Student: The target is a type II toxin-antitoxin system VapC family toxin from Streptomycetaceae.

Target sequence: MTERPFLLDASAVLAWAYDEIGGKDIGDLLSRSVITDVNLAEVISTAMRLEIRNPEQLAEDLVAAGLEVIPAQFAPVRLAELVRLPKIHFTGDNGEPQRAELSLGDAICIATGEQLGEAVVITGERGWKEFHDRGDLRVVIQLFR

Starting binder: DDDFDFDFFFDDEFLLYVALFKYLKATGQLEEYRETGYFYFNGEQYYLPPPSEEMIEQAEKMVEFLDRLLRRRRRRR

Structure prediction before any mutation:
């Protein structure tokens, strides 16, 4: 647990994989991080749709760089709670109105982080901080960008 | 404003079945679920209509791939 304090969502891994803002910082964290197997499936599915990289090779490159894959637990009640959370309207960094909502992949990452107990969830999704600040989440959320 | 509902639905649906099939495989329920749409969780019975044959095939392939990655972790330690 303490050797791998970070739980990455799909956005963090994709930022590394496609050289998005903050992605280099994720590369430095990979050997201290875990991802759920289901969130890795989300990364693979996204890579397939984008047709930019070989998706199976991407998964193997992540593991070779030190990222640990852990099993997501099946927690249907908590997942349903998370995906049904009332949307939050908030002001983005550029002053534009935005809306926070969670996909199933987001909920799987968050629920797993809650079950781990001391994980820090690393995401690029600002809306997760809004849910956290409202008191909906029981896990630390850290934005990487 | 919701022109991407099909894409959002597909992503969530695929991940739903990946997560569900992992659980059903681990608990020995996968074959019965594929035929009936019923499964048990914590002693309660639930129903989710079985998806298309293509979704089943893709979800099972993904589960198998993920299982290989999980086993690789153990061999490195």
């Amino acid at each position: 647990m303490t050797e791998r304090p970070f739980l990455l969502d799909a956005s963090a891994v994709l930022a590394w994989a496609y050289d998005e803002i903050g992605g280099k910082d994720i590369g430095d964290l990979l050997s201290r991080s875990v991802i759920t197997d289901v969130n890795l499936a989300e990364v693979i599915s996204t890579a397939m749709r984008l047709e930019i990289r070989n998706p199976e090779q991407l998964a193997e490159d992540l593991v070779a760089a030190g990222l640990e894959v852990i099993p997501a637990q099946f927690a249907p009640v908590r997942l349903a709670e998370l995906v049904r959370l009332p949307k939050i309207h908030f002001t983005g960094d550029n002053g534009e109105p935005q809306r926070a909502e969670l996909s199933l992949g987001d909920a799987i990452c968050i629920a797993t982080g809650e079950q781990l107990g001391e994980a820090v969830v690393i995401t690029g999704e600002r809306g997760w901080k809004e849910f956290h600040d409202r008191g909906d989440l029981r896990v630390v959320i850290q934005l990487f960008r | 404003d919701d022109d991407f509902d099909f894409d959002f639905f597909f992503d969530d649906e695929f991940l739903l079945y990946v997560a569900l099939f992992k659980y059903l495989k681990a608990t020995g329920q996968l074959e019965e679920y594929r035929e009936t749409g019923y499964f048990y969780f914590n002693g309660e019975q639930y129903y989710l209509p079985p998806p298309s044959e293509e979704m089943i095939e893709q979800a099972e392939k993904m589960v198998e791939f993920l299982d290989r990655l999980l086993r690789r972790r153990r061999r490195r330690r």

Tutor: All structures and outcomes here are computed predictions, not laboratory measurements.

Student: What do the binder mutations Asp12Thr and Phe65Asn do?

Tutor: They are predicted to destabilize the complex severely. Asp12 originally hydrogen-bonds to the backbone of target Leu104, while Phe65, in the binder's fourth helix, lies against target Ile44, Glu56 and Ala59. The variant cannot be placed reliably, so its contacts are unknown, and either mutation could be responsible.

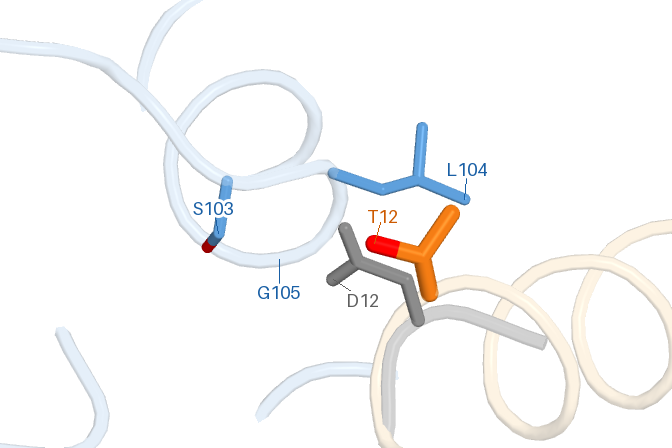
Asp12Thr near target Ser103 and Leu104, with the old side chain gray, the new one orange and target residues blue. Dashes in these pictures mark polar contacts in a single prediction; the description keeps to bonds found in a majority of the models.

Student: What about Arg34Leu with Leu70Met?

Tutor: The modelled interaction gets much stronger, and this variant becomes the template. In the fourth helix, Leu70 meets only target Val69, whereas methionine also reaches Asp37, Ile70 and Pro71. Binder Leu69 gains target Glu60 and Val63 too. Position 34 stays off the interface, so the longer, flexible methionine is the likelier cause, though it isn't tested alone.

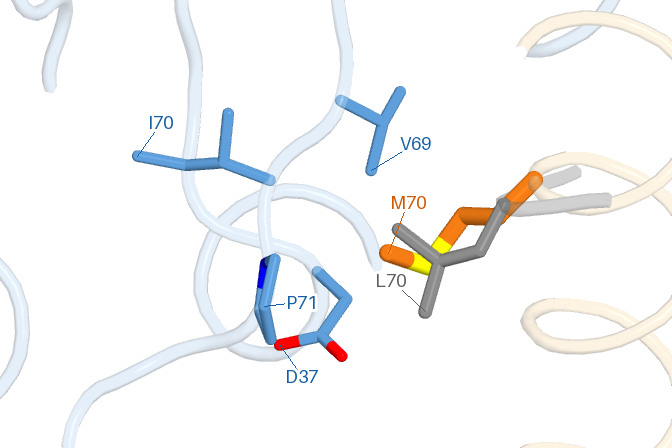
Leu70Met with target Asp37, Val69, Ile70 and Pro71.

Student: And Lys22Ser plus Arg73Ser on that template?

Tutor: This pair is expected to enhance affinity and is carried forward. In the second helix, Ser22 replaces lysine's salt bridge to target Asp37 with a hydrogen bond. Ser73 gives up a salt bridge to target Glu68 but keeps the hydrogen bond to Val69's backbone. Smaller side chains may let the binder settle closer, although its Asp12 loses target Leu104.

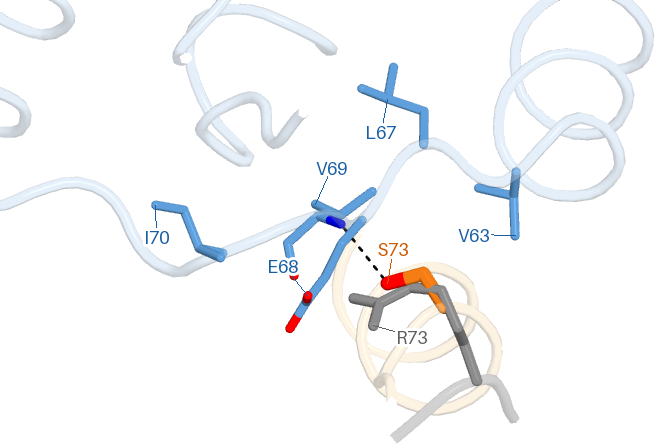
Arg73Ser with target Val63, Glu68 and Val69.

Student: How do Phe6Leu and Ala19Gly fare?

Tutor: They score level with the template, which stays. Leucine loses the first helix's contact between Phe6 and target Met48. Ala19 only grazes target Val38, Phe74 and Ile108, and glycine still brushes the first two. The lost contacts seem dispensable.

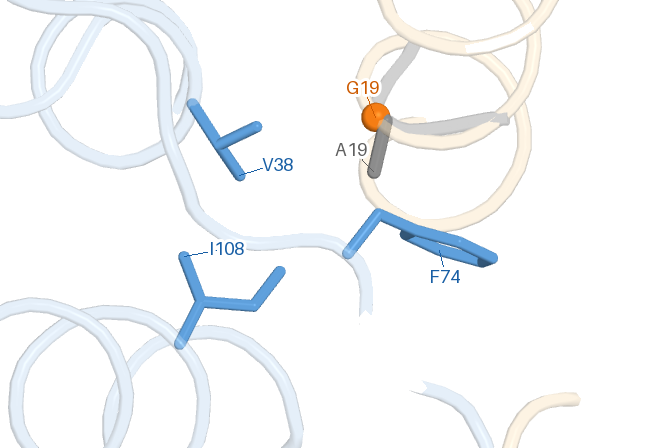
Ala19Gly with target Val38, Phe74 and Ile108.

Student: Leu15Tyr with Leu66Val?

Tutor: The variant scores far below the template. Leu15, in the second helix, rests on target Val38, Ala41 and Glu42. Tyrosine keeps only Glu42 and adds a hydrogen bond to Ser45, while Val66 retains target Asp37 but loses Leu40. The new polar bond apparently cannot repay the lost nonpolar packing.

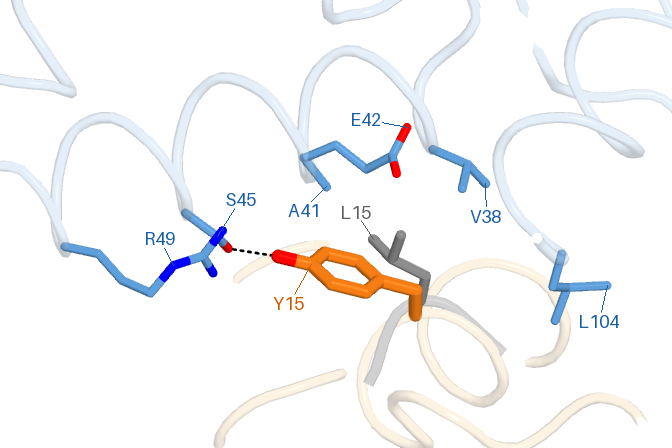
Leu15Tyr with target Val38, Ala41, Glu42 and Ser45.

Student: What happens with Ser22Asp and Phe65Met?

Tutor: The modelled interaction gets weaker. Asp22 puts a negative charge beside target Asp37, where serine offers a hydrogen bond. Met65 keeps target Glu56 but loses Ile44 and Ala59. Repulsion and reduced packing could both contribute.

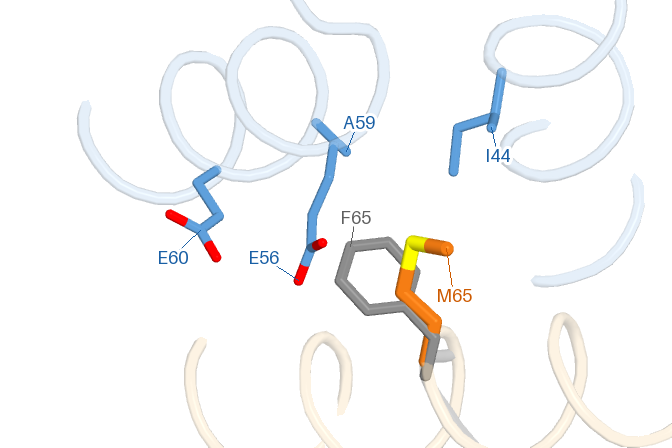
Phe65Met with target Ile44, Glu56 and Ala59.

Student: Suppose Leu66Val is paired with Arg75Val.

Tutor: That is predicted to be tolerated, with no gain, so the template stands. Val66 now holds target Asp37 and Leu40 and adds Ala41, suggesting that Tyr15 was the bigger problem earlier. Val75 gives up arginine's salt bridge to target Glu68 and its backbone hydrogen bonds, apparently at little net cost.

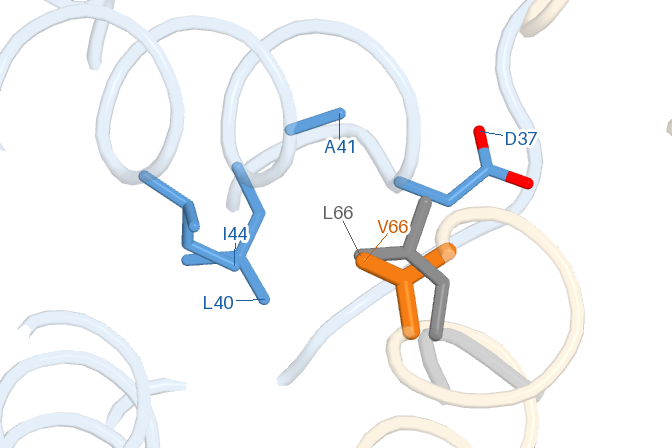
Leu66Val with target Asp37, Leu40 and Ala41.

Student: What of Met70Arg and Ser73Tyr?

Tutor: Together they are expected to reduce affinity. Arg70 forms a salt bridge with target Asp37 but loses Pro71. Tyr73 still touches target Val63 and Glu68, yet loses serine's hydrogen bond to the Val69 backbone. Close fit may matter more here than charge pairing.

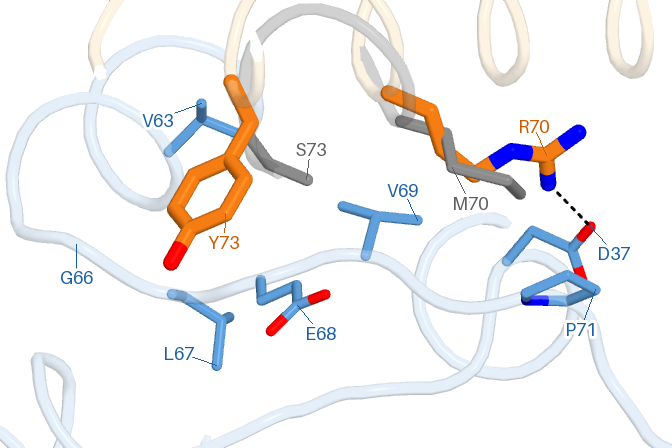
Ser73Tyr and Met70Arg with target Asp37, Val63, Glu68, Val69 and Pro71.

Student: And Leu16Val with Phe65Lys?

Tutor: These are predicted to destabilize the complex. Val16 preserves leucine's contact with target Leu104, but Lys65 reaches only Glu56, leaving Ile44 and Ala59. Binder Leu20, Tyr23 and Phe41 also come away from target Phe74. Lysine is probably a poor substitute for a broad nonpolar ring, even near an acidic residue.

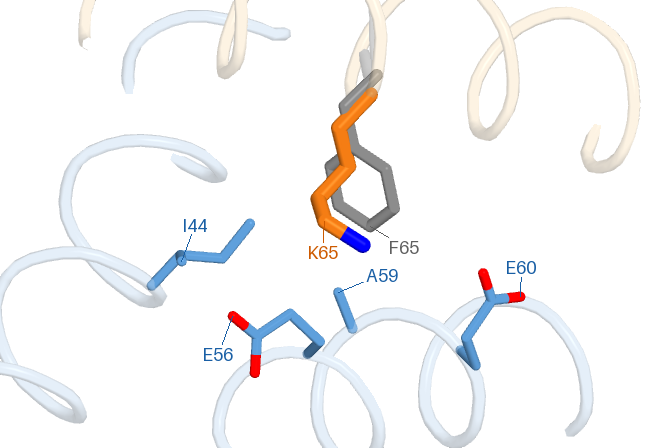
Phe65Lys with target Ile44, Glu56, Ala59 and Glu60.

Student: Where do Phe4His and Leu15Phe land?

Tutor: About even with the template, and they aren't kept. In the opening loop, His4 loses phenylalanine's contacts with target Met48 and Glu56. Phe15 trades target Val38 for Ser45 but keeps Glu42 and, unlike tyrosine, Ala41. Binder Asp12 also regains target Leu104. A ring seems acceptable at 15, so tyrosine's hydroxyl may have been the difficulty.

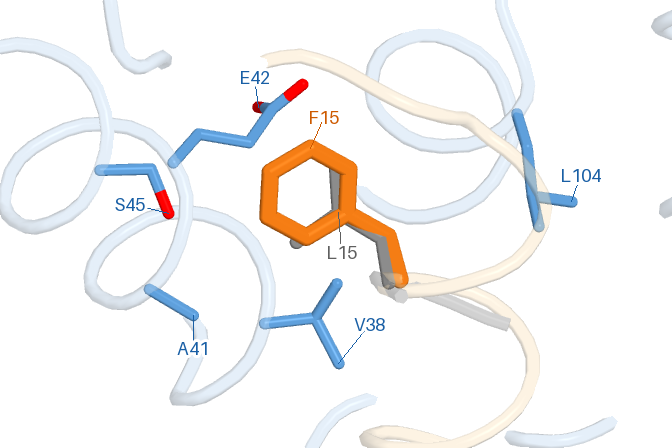
Leu15Phe with target Val38, Ala41, Glu42 and Ser45.

Student: How about Met62Phe and Asp67Glu, both in the fourth helix?

Tutor: They are predicted to be highly damaging. Phe62 touches target Ala41 and Ile44, as methionine does, and position 67 has no lasting contact either way. However, binder Leu15 loses Ala41 and Phe65 loses Ile44. The rigid ring may crowd its neighbors off the target helix.

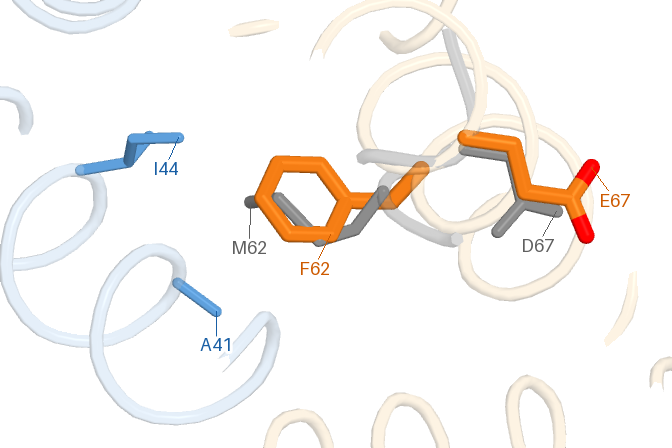
Met62Phe and Asp67Glu with target Ala41 and Ile44.

Student: Leu66Tyr together with Met70Ile?

Tutor: The modelled interaction gets far weaker. No dependable binding arrangement emerges, so nothing shows what replaces Leu66 against target Asp37 and Leu40, or Met70 against Val69, Ile70 and Pro71. Tyrosine may be too bulky, or branched isoleucine may lack the reach.

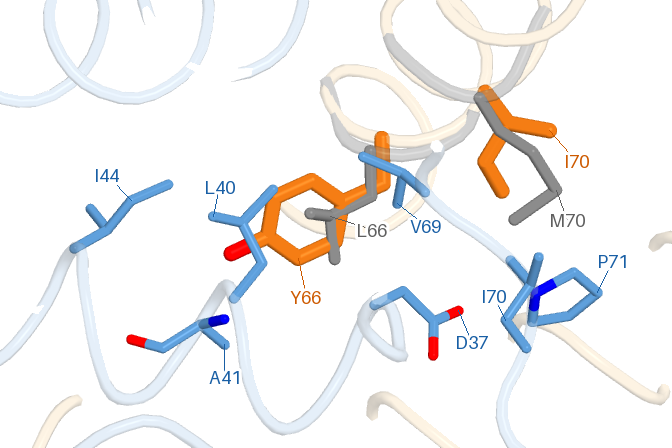
Leu66Tyr and Met70Ile with target Asp37, Leu40, Val69, Ile70 and Pro71.

Student: What comes of Phe8Leu and Phe41Tyr?

Tutor: They are predicted to be advantageous, giving a new template. Phe8, in the first helix, has no persistent contact, but leucine meets target Ala80, Val83 and Arg84. On the binder's first strand, Tyr41 keeps target Phe74 and Pro76, adds Ala75, and hydrogen-bonds to Phe74's backbone, presumably through its hydroxyl. Binder Phe4 and Phe9 gain contacts nearby. Either mutation could supply the benefit.

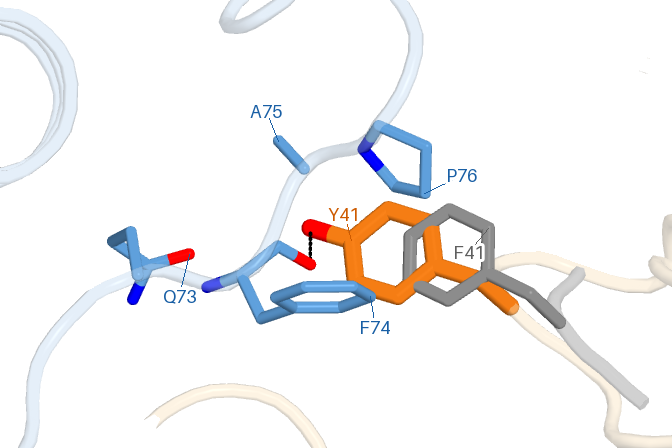
Phe41Tyr with target Phe74, Ala75 and Pro76.

Student: Then Phe65Trp with Met70Asp?

Tutor: This variant falls well below the new template in score. Trp65 preserves phenylalanine's contacts with target Ile44, Glu56 and Ala59, whereas Asp70 keeps only Val69. Binder Phe4 and Leu8 lose contacts too. A short, charged residue in methionine's largely nonpolar site is the clearer suspect, but tryptophan isn't cleared.

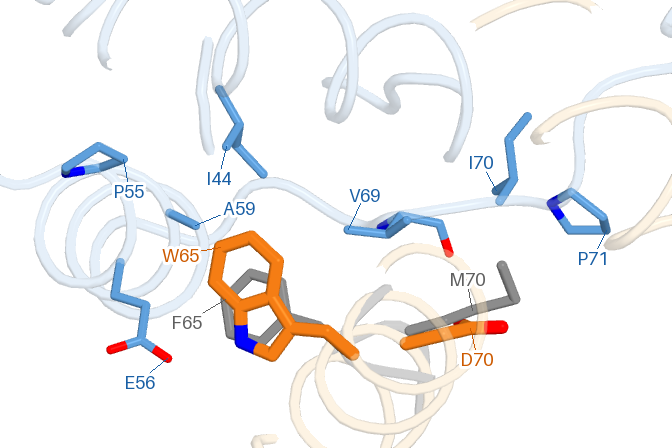
Phe65Trp and Met70Asp with target Ile44, Glu56, Ala59, Val69 and Pro71.

Student: What do Phe4Leu and Leu69Arg do?

Tutor: They are expected to reduce affinity sharply. Leu4 loses phenylalanine's hold on target Pro76 and Ala80, and binder Leu8 and Phe9 shed contacts. Arg69 forms salt bridges with target Glu56 and Glu60 but abandons Ala59 and Val63. Exposed salt bridges compete with water and may not make up for that nonpolar contact.

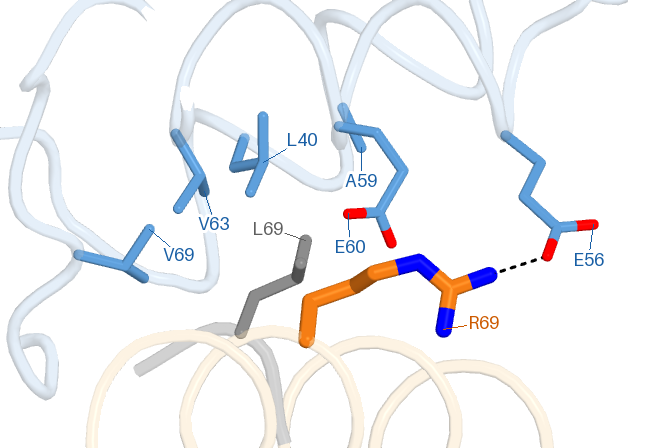
Leu69Arg with target Glu56, Ala59, Glu60 and Val63.

Student: And Leu20Lys with Phe65Leu?

Tutor: The prediction is a strongly destabilized complex. Lys20 still touches target Phe74 but brings a charge to that nonpolar patch. Leu65, like methionine and lysine before it, retains only target Glu56, suggesting that hydrophobicity alone cannot replace the ring. Binder Phe4 and Leu8 again lose contacts.

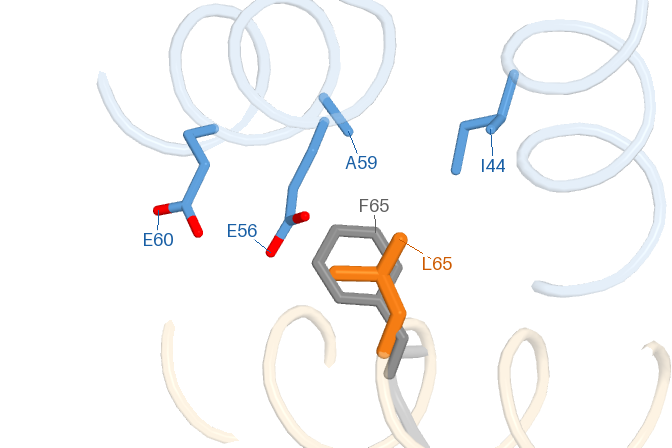
Phe65Leu with target Ile44, Glu56 and Ala59.

Student: What about Leu66Phe and Arg77Asn?

Tutor: They score far below the template. Terminal position 77 stays clear of the target. Phe66 keeps target Asp37 and Leu40 and adds Ala41 and Ile44, while binder Leu69 loses target Ala59. These contacts don't explain so large a drop, though crowding would fit with valine being tolerated and the Tyr66 variant faring poorly.

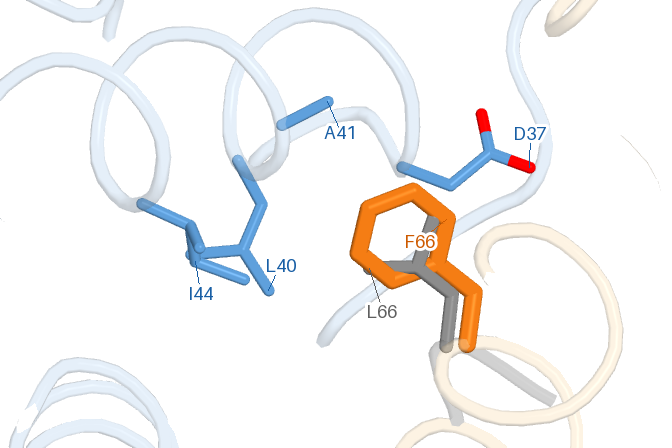
Leu66Phe with target Asp37, Leu40, Ala41 and Ile44.

Student: Which design is best overall?

Tutor: The one carrying Phe8Leu, Lys22Ser, Arg34Leu, Phe41Tyr, Leu70Met and Arg73Ser. It scores far above the start, with a confidently predicted interface.

Final binder: DDDFDFDLFFDDEFLLYVALFSYLKATGQLEEYLETGYFYYNGEQYYLPPPSEEMIEQAEKMVEFLDRLMRRSRRRR

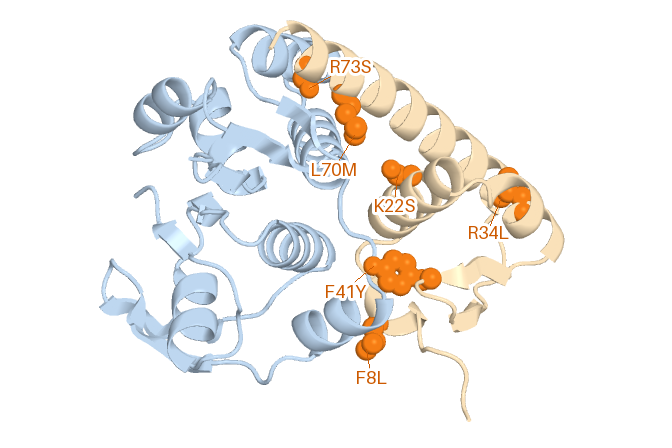
The final complex, with the target pale blue, the binder pale orange and side chains that differ from the start as orange spheres.

Student: So what does this target want from a binder?

Tutor: The predictions favor well-fitted nonpolar side chains along the binder's fourth helix: flexible Met62, aromatic Phe65, modest leucine or valine at 66, Leu69 and long Met70. These cover the target surface around Leu40, Ile44, Ala59, Val63 and Val69. Leucine or phenylalanine suits binder position 15, against target Ala41.

A second patch, around target Phe74, Pro76, Ala80 and Val83, takes binder Phe4, Leu8, Phe9, Leu20 and Tyr41. The favored hydrogen bonds run from Tyr41 and Ser73 to the target backbone, and from Ser22 to target Asp37.

Since mutations come in pairs, individual preferences remain inferences. Still, the predictions argue against tyrosine at 15, an acid at 22, rings at 62 or 66, nonaromatic residues at 65, and charges at 20, 69 or 70, even where a salt bridge can form.